# Mutating an antibody Fv against an ArnR1-like winged helix-turn-helix protein

The target was an ArnR1-like winged helix-turn-helix domain-containing protein from Capnocytophaga.

Target sequence: MLLEEKIYLLQLIRDVNKGEEVSIPSIDRRIIRKYPEIIYQGKLKMYLSDLEEEGYLAFVDAITLQLTQKGKDCLTLYKPQQE

Starting Fv, numbered sequentially along each chain: VH: EVQLVESGGGLIQPGGSLRLSCAASGLTFSYFIMSWVRQAPGKGLEWVSVIVYGGKTKYADSVKGRFTISRDNSKNTLYLQMNSLRAEDTAVYYCARTGALRVSWGQGTLVTVSS VL: DIQMTQSPSSLSASVGDRVTITCQASQDIFIFLNWYQQKPGKAPKLLIYDATSLETGVPSRFSGSGSGTDFTFTISSLQPEDIATYYCQQVLTAEGTFGQGTRLEIK

The two are predicted to dock like this:
């Protein structure tokens, strides 16, 4: 997973319901628009699992995500100027 | 390599209390869905309790009000406080991560509740 | 809680037989189902996740199918080392409830 893909996924989750109890289906279409290969090559589940292992997000059930404090801090420190 | 190690099982009289511990290595479990699952001798697997990121907890009806799941992130340890123990609580208790893509189980610790 | 109904509760079969175990959920769990093998004195071992996906290192004679509420676990050609108890588990919700288990024995 490229750093820019990682930052985009974390930003997307933060932007949906402030990173609180974010449904995976609620973000799929936005991911397709920016990085269609993540969806069409079936990479999303592995990428989200890797972000959980690194501590940036948590699954609260099979389809619902929570952005962790580490995830929020990562976005604050990174100084993102991406459009 | 992920390892989960349960401890604190033993023989206790009905009405007594025990605290089970599950020490994790090879992962920082504060982010994961973590569960206690028990298995009475000769019986099937029974979900007992779960804790998710943020501290939300749930319990099986059979233990609600008597058992409390918690974790100490500084010690990377999951706990199950068991109060008002009954003979039907006799089981091997497993610490498990089963609610996400990656699955891990401890070896189990035996709790025997007998007069 | 989501209730999982597993059948049969016990099964006896010969080496080389096709073995089939079923699991039914009380509500739609989509594909979020695990199958486990458990041998006496051991923790459960994950065989299949997401209803159909084979865990790394698990022999190809094991398979899973289904979605929604009805799920099937199959051993295509039973081997002596497959003597165990098998469980399904729903993993849609954090509660992660189990089927009752199926004891598999060799004739």
């Amino acid at each position: 997973m490229l750093l820019e893909e990682k930052i985009y996924l974390l930003q997307l989750i933060r932007d949906v319901n402030k990173g609180e109890e974010v449904s995976i289906p609620s973000i799929d279409r936005r991911i397709i628009r920016k990085y269609p290969e993540i969806i069409y090559q079936g990479k999303l589940k592995m990428y989200l699992s890797d972000l959980e292992e690194e501590g940036y997000l948590a699954f609260v059930d099979a389809i619902t995500l929570q952005l962790t404090q580490k995830g929020k801090d990562c976005l604050t420190l990174y100084k993102p100027q991406q459009e | 390599e992920v390892q989960l190690v349960e401890s604190g099982g033993g023989l206790i009289q009905p009405g007594g209390s025990l605290r089970l511990s599950c020490a994790a290595s090879g992962l920082t479990f504060s982010y994961f869905i973590m569960s206690w699952v028990r298995q009475a001798p000769g019986k099937g697997l029974e979900w007992v309790s779960v804790i998710v990121y943020g501290g939300k907890t749930k319990y099986a009806d059979s233990v609600k009000g008597r058992f409390t799941i918690s974790r100490d992130n500084s010690k990377n340890t999951l706990y199950l406080q068991m109060n008002s123990l009954r003979a039907e609580d006799t089981a091997v208790y497993y610490c498990a991560r089963t609610g996400a893509l990656r699955v891990s189980w401890g070896q189990g610790t035996l709790v025997t509740v007998s007069s | 809680d989501i209730q999982m109904t597993q059948s049969p509760s016990s099964l006896s079969a010969s080496v080389g037989d096709r073995v089939t175990i079923t699991c039914q959920a009380s509500q739609d769990i989509f594909i979020f189902l695990n199958w486990y093998q458990q041998k006496p004195g051991k923790a459960p071992k994950l065989l299949i996740y997401d209803a159909t996906s084979l865990e790394t290192g698990v022999p190809s004679r094991f398979s899973g199918s289904g979605s929604g509420t009805d799920f099937t676990f199959t051993i295509s050609s039973l081997q002596p080392e497959d003597i165990a108890t098998y469980y399904c588990q729903q993993v849609l919700t954090a509660e992660g409830t189990f089927g009752q288990g199926t004891r598999l024995e060799i004739k």

All structures and binding changes described here were computed predictions, not experimental observations.

## Candidate 1

With F to W at VH position 32 and F to S at VL position 32, predicted binding was weaker. VH W32 only grazed target E52 and E53, where phenylalanine had packed. VL S32 lost target I63 and scarcely reached A62. New packing elsewhere apparently did not compensate.

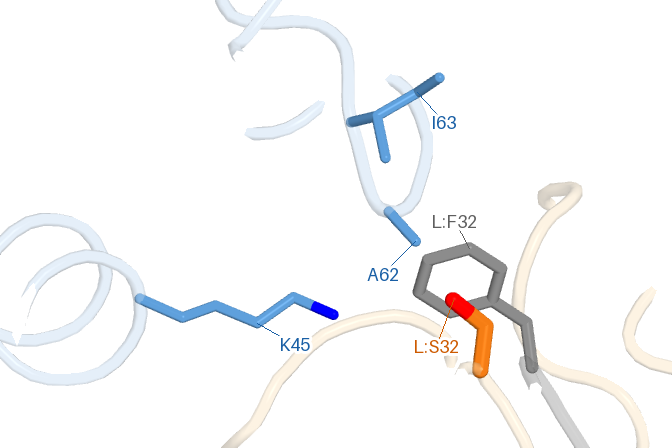
F to S at VL position 32 near target K45, A62 and I63, with the old side chain gray, the new one orange and target residues blue. These views use one predicted model apiece and draw its polar contacts as dashes; the text follows the consensus of the predictions, so the two can differ.

## Candidate 2

Changing I to L at VH position 33 and A to L at VH position 100 was disfavored by the calculation. L100 gained packing against target K45 and F59, but L33 largely lost isoleucine's contact with F59 and V60. Side-chain shape may have mattered at position 33, beyond hydrophobicity.

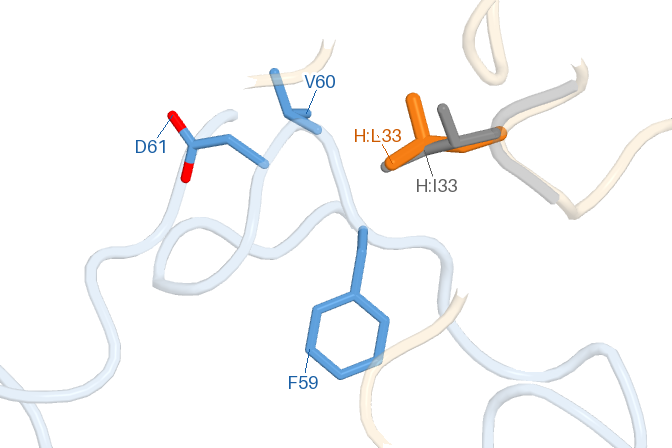
I to L at VH position 33, beside target F59, V60 and D61.

## Candidate 3

F to I at VH position 29 and A to I at VH position 100 came out ahead in the prediction, and this became the parent. Alanine had only brushed target E52, whereas I100 packed against K45, L48, S49 and F59 and hydrogen-bonded to E52 through its backbone. Filling this space plausibly outweighed two lost salt bridges, VH R97 to target E52 and VH R102 to target D50. Position 29 made no steady contact either way, though an indirect contribution remained possible.

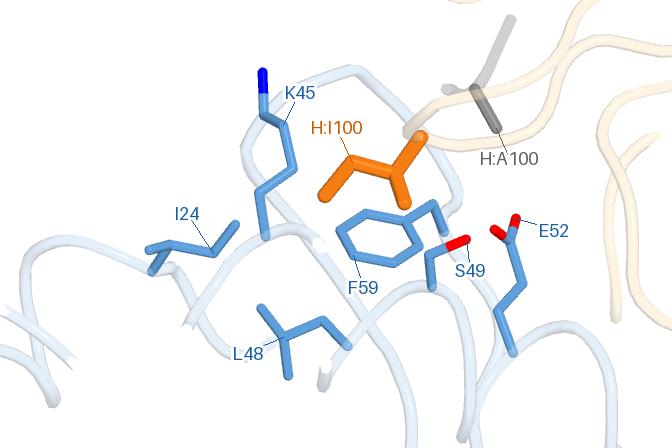
A to I at VH position 100, among target K45, L48, S49, E52 and F59.

## Candidate 4

Predicted affinity was far lower after F to L at VL position 32 and A to F at VL position 94. L32 kept target A62 but lost I63, and F94, despite its bulk, only skimmed V60. The backbone hydrogen bond between VL L92 and target A62 also disappeared, suggesting a poorer fit against this target loop.

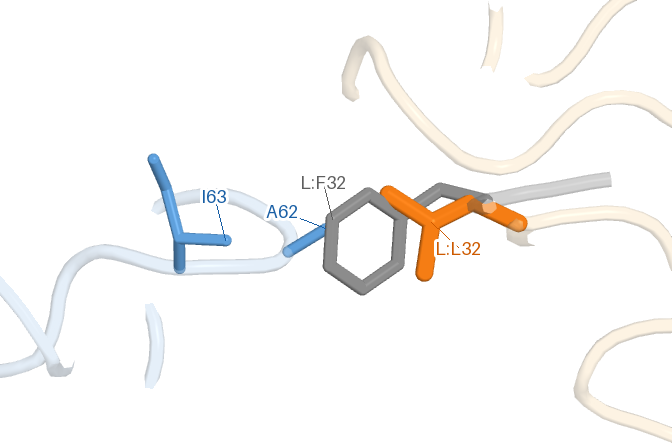
F to L at VL position 32, beside target A62 and I63.

## Candidate 5

Y to L at VH position 31, with F to K at VL position 32, was predicted to be damaging. L31 retained target T68 but lost G55, and VH Y53 lost its hydrogen bond to the target Q69 backbone. VL K32 gave up I63 and put a positive charge near target K45, probably causing repulsion.

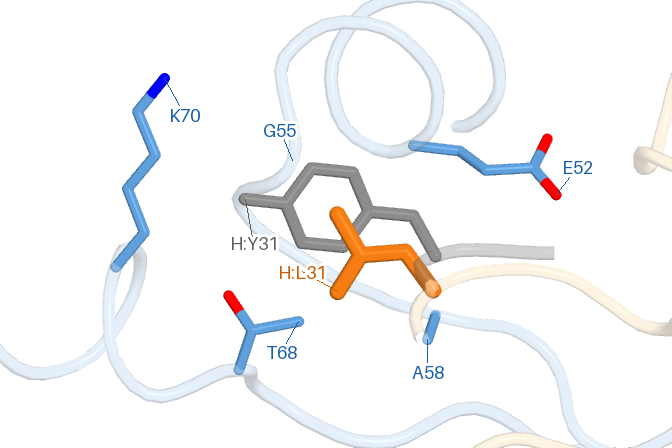
Y to L at VH position 31, near target G55, A58 and T68.

## Candidate 6

The calculation favored S to R at VH position 30 together with F to H at VH position 32, and both were carried forward. H32 preserved the packing on target E52 and E53 and added a hydrogen bond to E52; a polar ring seemed suited to this acidic patch. VH R102 regained its bonds to target D50 and the S49 backbone, while VH I100 lost its bond to E52. Position 30 had no steady contact before or after, and its share was unresolved.

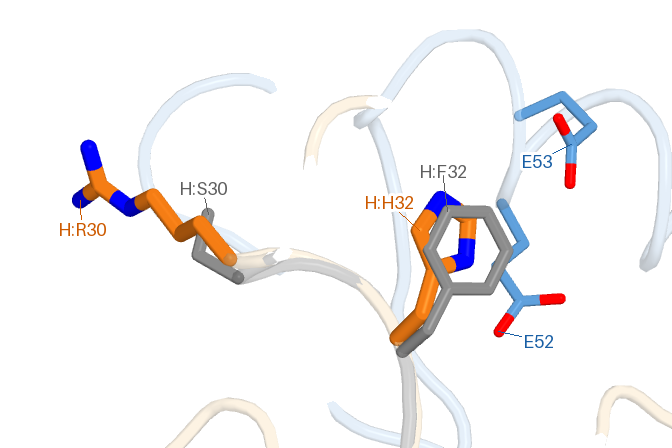
F to H at VH position 32 and S to R at VH position 30, with target E52 and E53.

## Candidate 7

Combining V to I at VH position 52 with Y to W at VH position 53 weakened predicted binding. Position 52 still packed on target V60, and position 53 on A58, Q66 and T68. However, tryptophan lacked tyrosine's hydroxyl, and the hydrogen bond to the Q69 backbone vanished, a likely cost.

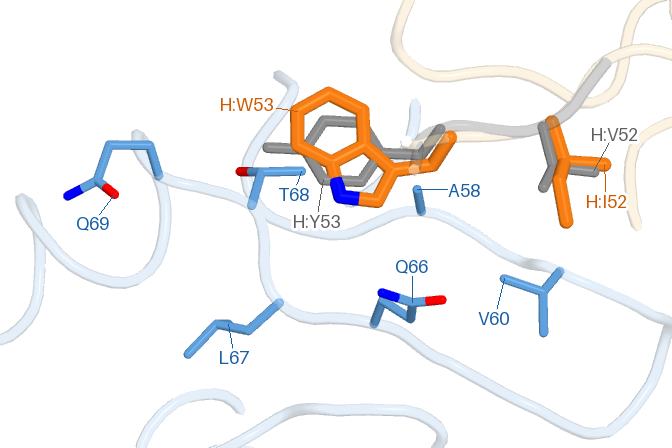
Y to W at VH position 53 and V to I at VH position 52, near target A58, V60, Q66, T68 and Q69.

## Candidate 8

Y to L at VH position 31, paired with L to I at VL position 92, came out far behind in the prediction. I92 preserved the backbone bond to target A62, but L31 held only G55, losing T68. As in candidate 5, VH Y53 lost its bond to target Q69, hinting that Y31 helped position it. VH H32 also lost its packing on target E53.

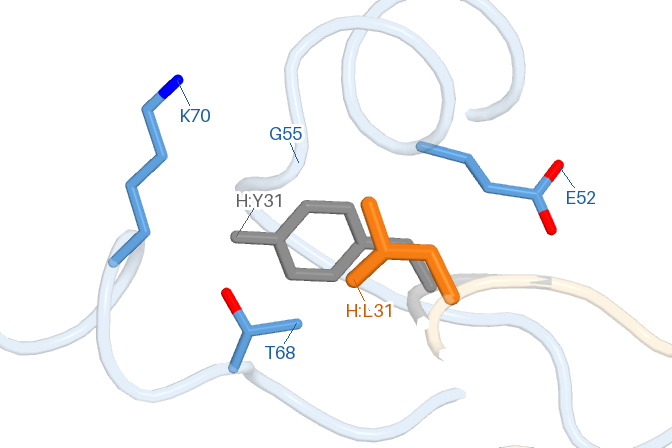
Y to L at VH position 31, near target E52, G55, T68 and K70.

## Candidate 9

For Y to M at VH position 31 and Y to R at VH position 53, predicted binding was much weaker. The tyrosines had covered target G55, A58, Q66 and T68. Their replacements could not be placed reliably, so blaming the loss of the two rings remained tentative.

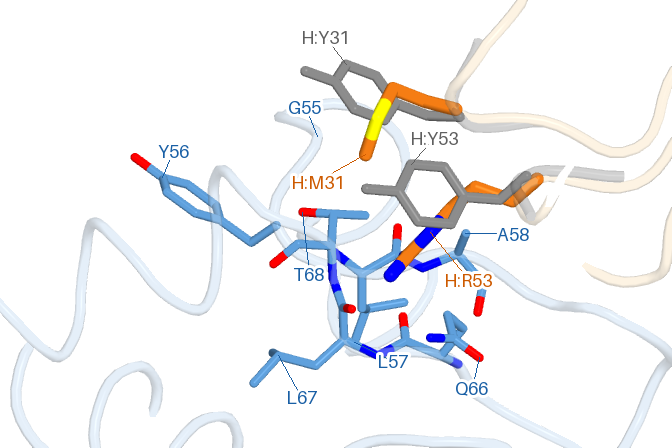
Y to R at VH position 53 and Y to M at VH position 31, overlaid on the parent's pose near target G55, A58, Q66 and T68.

## Candidate 10

I to N at VH position 33 and R to N at VH position 102 were predicted to be highly damaging. N33 traded packing on target F59 for a hydrogen bond to its backbone. N102 hydrogen-bonded to target S49 and E53 but lost arginine's salt bridge with D50. Neutral polar contacts seemed poor substitutes for hydrophobic packing and charge pairing.

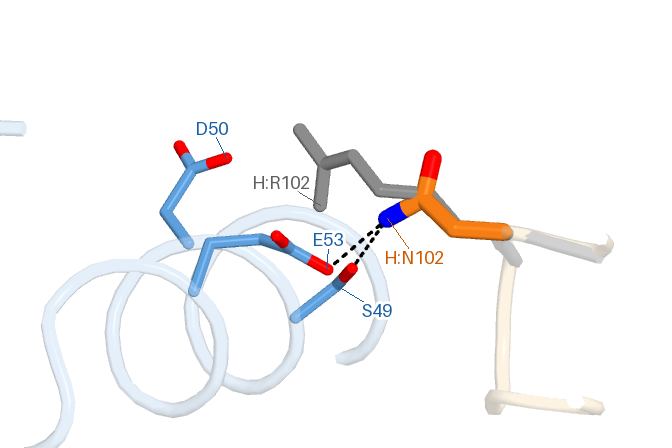
R to N at VH position 102, beside target S49, D50 and E53.

## Candidate 11

With G to M at VH position 99 and V to I at VH position 103, predicted affinity was higher, making this the new parent. Glycine had made no steady contact, whereas the long, flexible M99 packed on target D61 and A62. VH I100 exchanged packing on target K45 for a backbone hydrogen bond to it. Position 103 stayed off the interface, so M99 was the likelier contributor, although it was not tested alone.

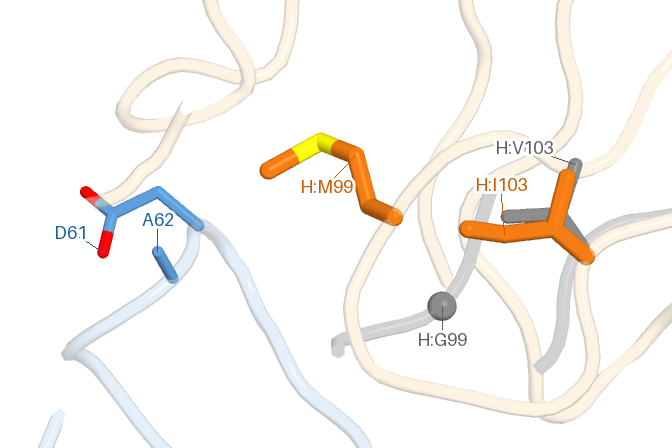
G to M at VH position 99 and V to I at VH position 103, with target D61 and A62.

## Candidate 12

The calculation strongly disfavored L to M at VH position 101 with R to E at VH position 102. M101 kept leucine's packing on target K45 and S49. E102 lost all of arginine's contacts with S49, D50 and E53, probably because this acidic surface repelled it.

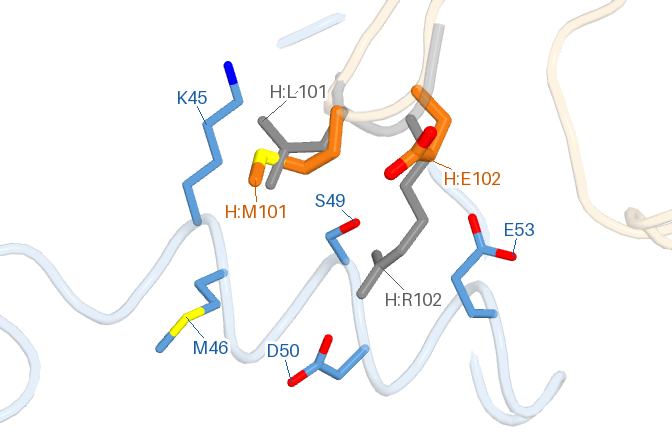
L to M at VH position 101 and R to E at VH position 102, near target K45, S49, D50 and E53.

## Candidate 13

Y to H at VH position 31 and L to V at VH position 101 lowered predicted affinity. H31 kept target G55 and hydrogen-bonded to the E52 and E53 backbones, but lost T68. V101 kept target K45 and exchanged S49 for M46. Both smaller side chains may have fitted less snugly.

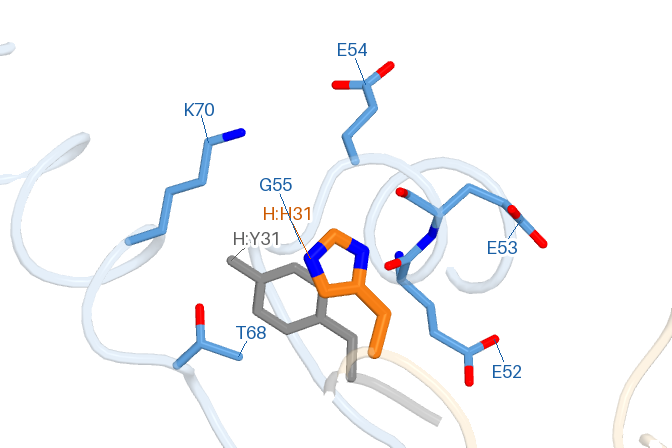
Y to H at VH position 31, near target E52, E53, G55 and T68.

## Candidate 14

H to K at VH position 32, with L to H at VH position 101, came out behind in the prediction. K32 formed a salt bridge with target E53 but gave up the hydrogen bond to E52. H101 kept target S49 and lost K45. VH R97 lost its bridge to E53, while VH R102 switched its bridge from D50 to E53, so the added charge seemed mainly to reshuffle existing pairs.

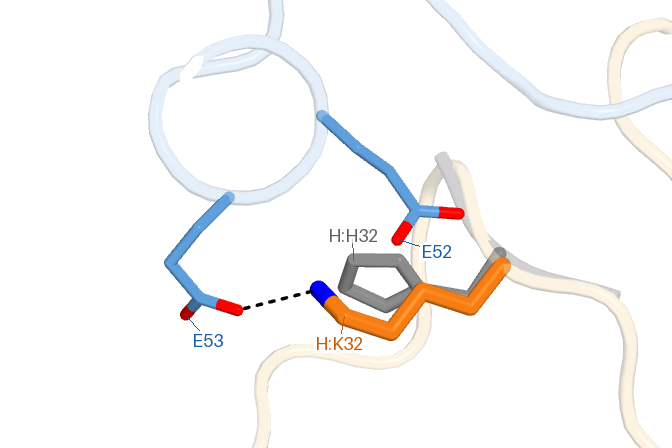
H to K at VH position 32, beside target E52 and E53.

## Candidate 15

Predicted binding was far weaker with H to F at VH position 32 and I to G at VH position 33. F32 still packed on target E52 and E53 but could not hydrogen-bond to E52. G33 lost F59 and V60 entirely, probably leaving a gap, and contacts shifted across VH positions 99 to 102.

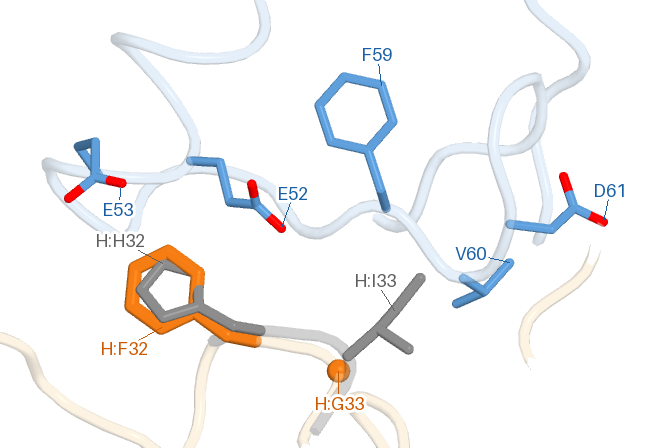
H to F at VH position 32 and I to G at VH position 33, near target E52, E53, F59 and V60.

## The final design and the target's preferences

Candidate 11 was the best design overall, with a confidently modelled interface and much stronger predicted binding than the starting Fv. It carried I29, R30, H32, M99, I100 and I103, all in VH.

Final sequence: VH: EVQLVESGGGLIQPGGSLRLSCAASGLTIRYHIMSWVRQAPGKGLEWVSVIVYGGKTKYADSVKGRFTISRDNSKNTLYLQMNSLRAEDTAVYYCARTMILRISWGQGTLVTVSS VL: DIQMTQSPSSLSASVGDRVTITCQASQDIFIFLNWYQQKPGKAPKLLIYDATSLETGVPSRFSGSGSGTDFTFTISSLQPEDIATYYCQQVLTAEGTFGQGTRLEIK

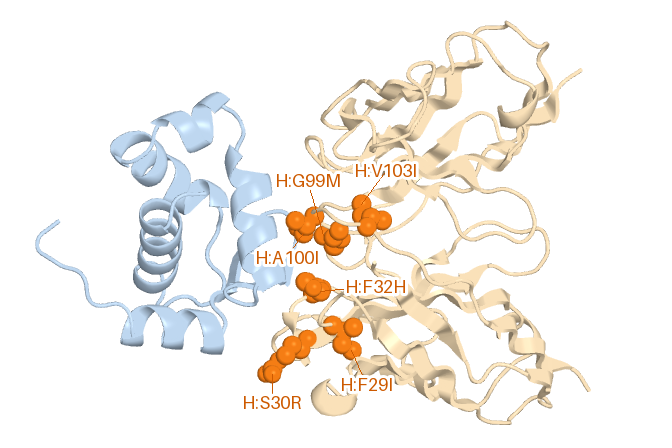
The final complex, with the target pale blue, the binder pale orange and side chains that differ from the start as orange spheres.

Mutations always came in pairs, so preferences at single positions were inferred. Against the acidic target helix bearing D50, E52 and E53, the predictions favored arginines at VH 97 and 102 and a hydrogen-bonding histidine at VH 32. Two further salt bridges, never varied, joined VH K56 to target E21 and VL D50 to target K45.

Elsewhere they favored close hydrophobic packing: VH I33 and I100 at target F59, VH L101 at K45 and S49, and VH M99 at D61 and A62. Aromatic rings were preferred at VH Y31 over target G55 and T68, at VH Y53 with its bond to the Q69 backbone, and at VL F32 over A62 and I63, beside the backbone bond from VL L92 to A62.

The predictions argued against replacing those three rings or VH I33 and L101, removing or reversing the charge at VH 102, and placing a positive side chain near target K45.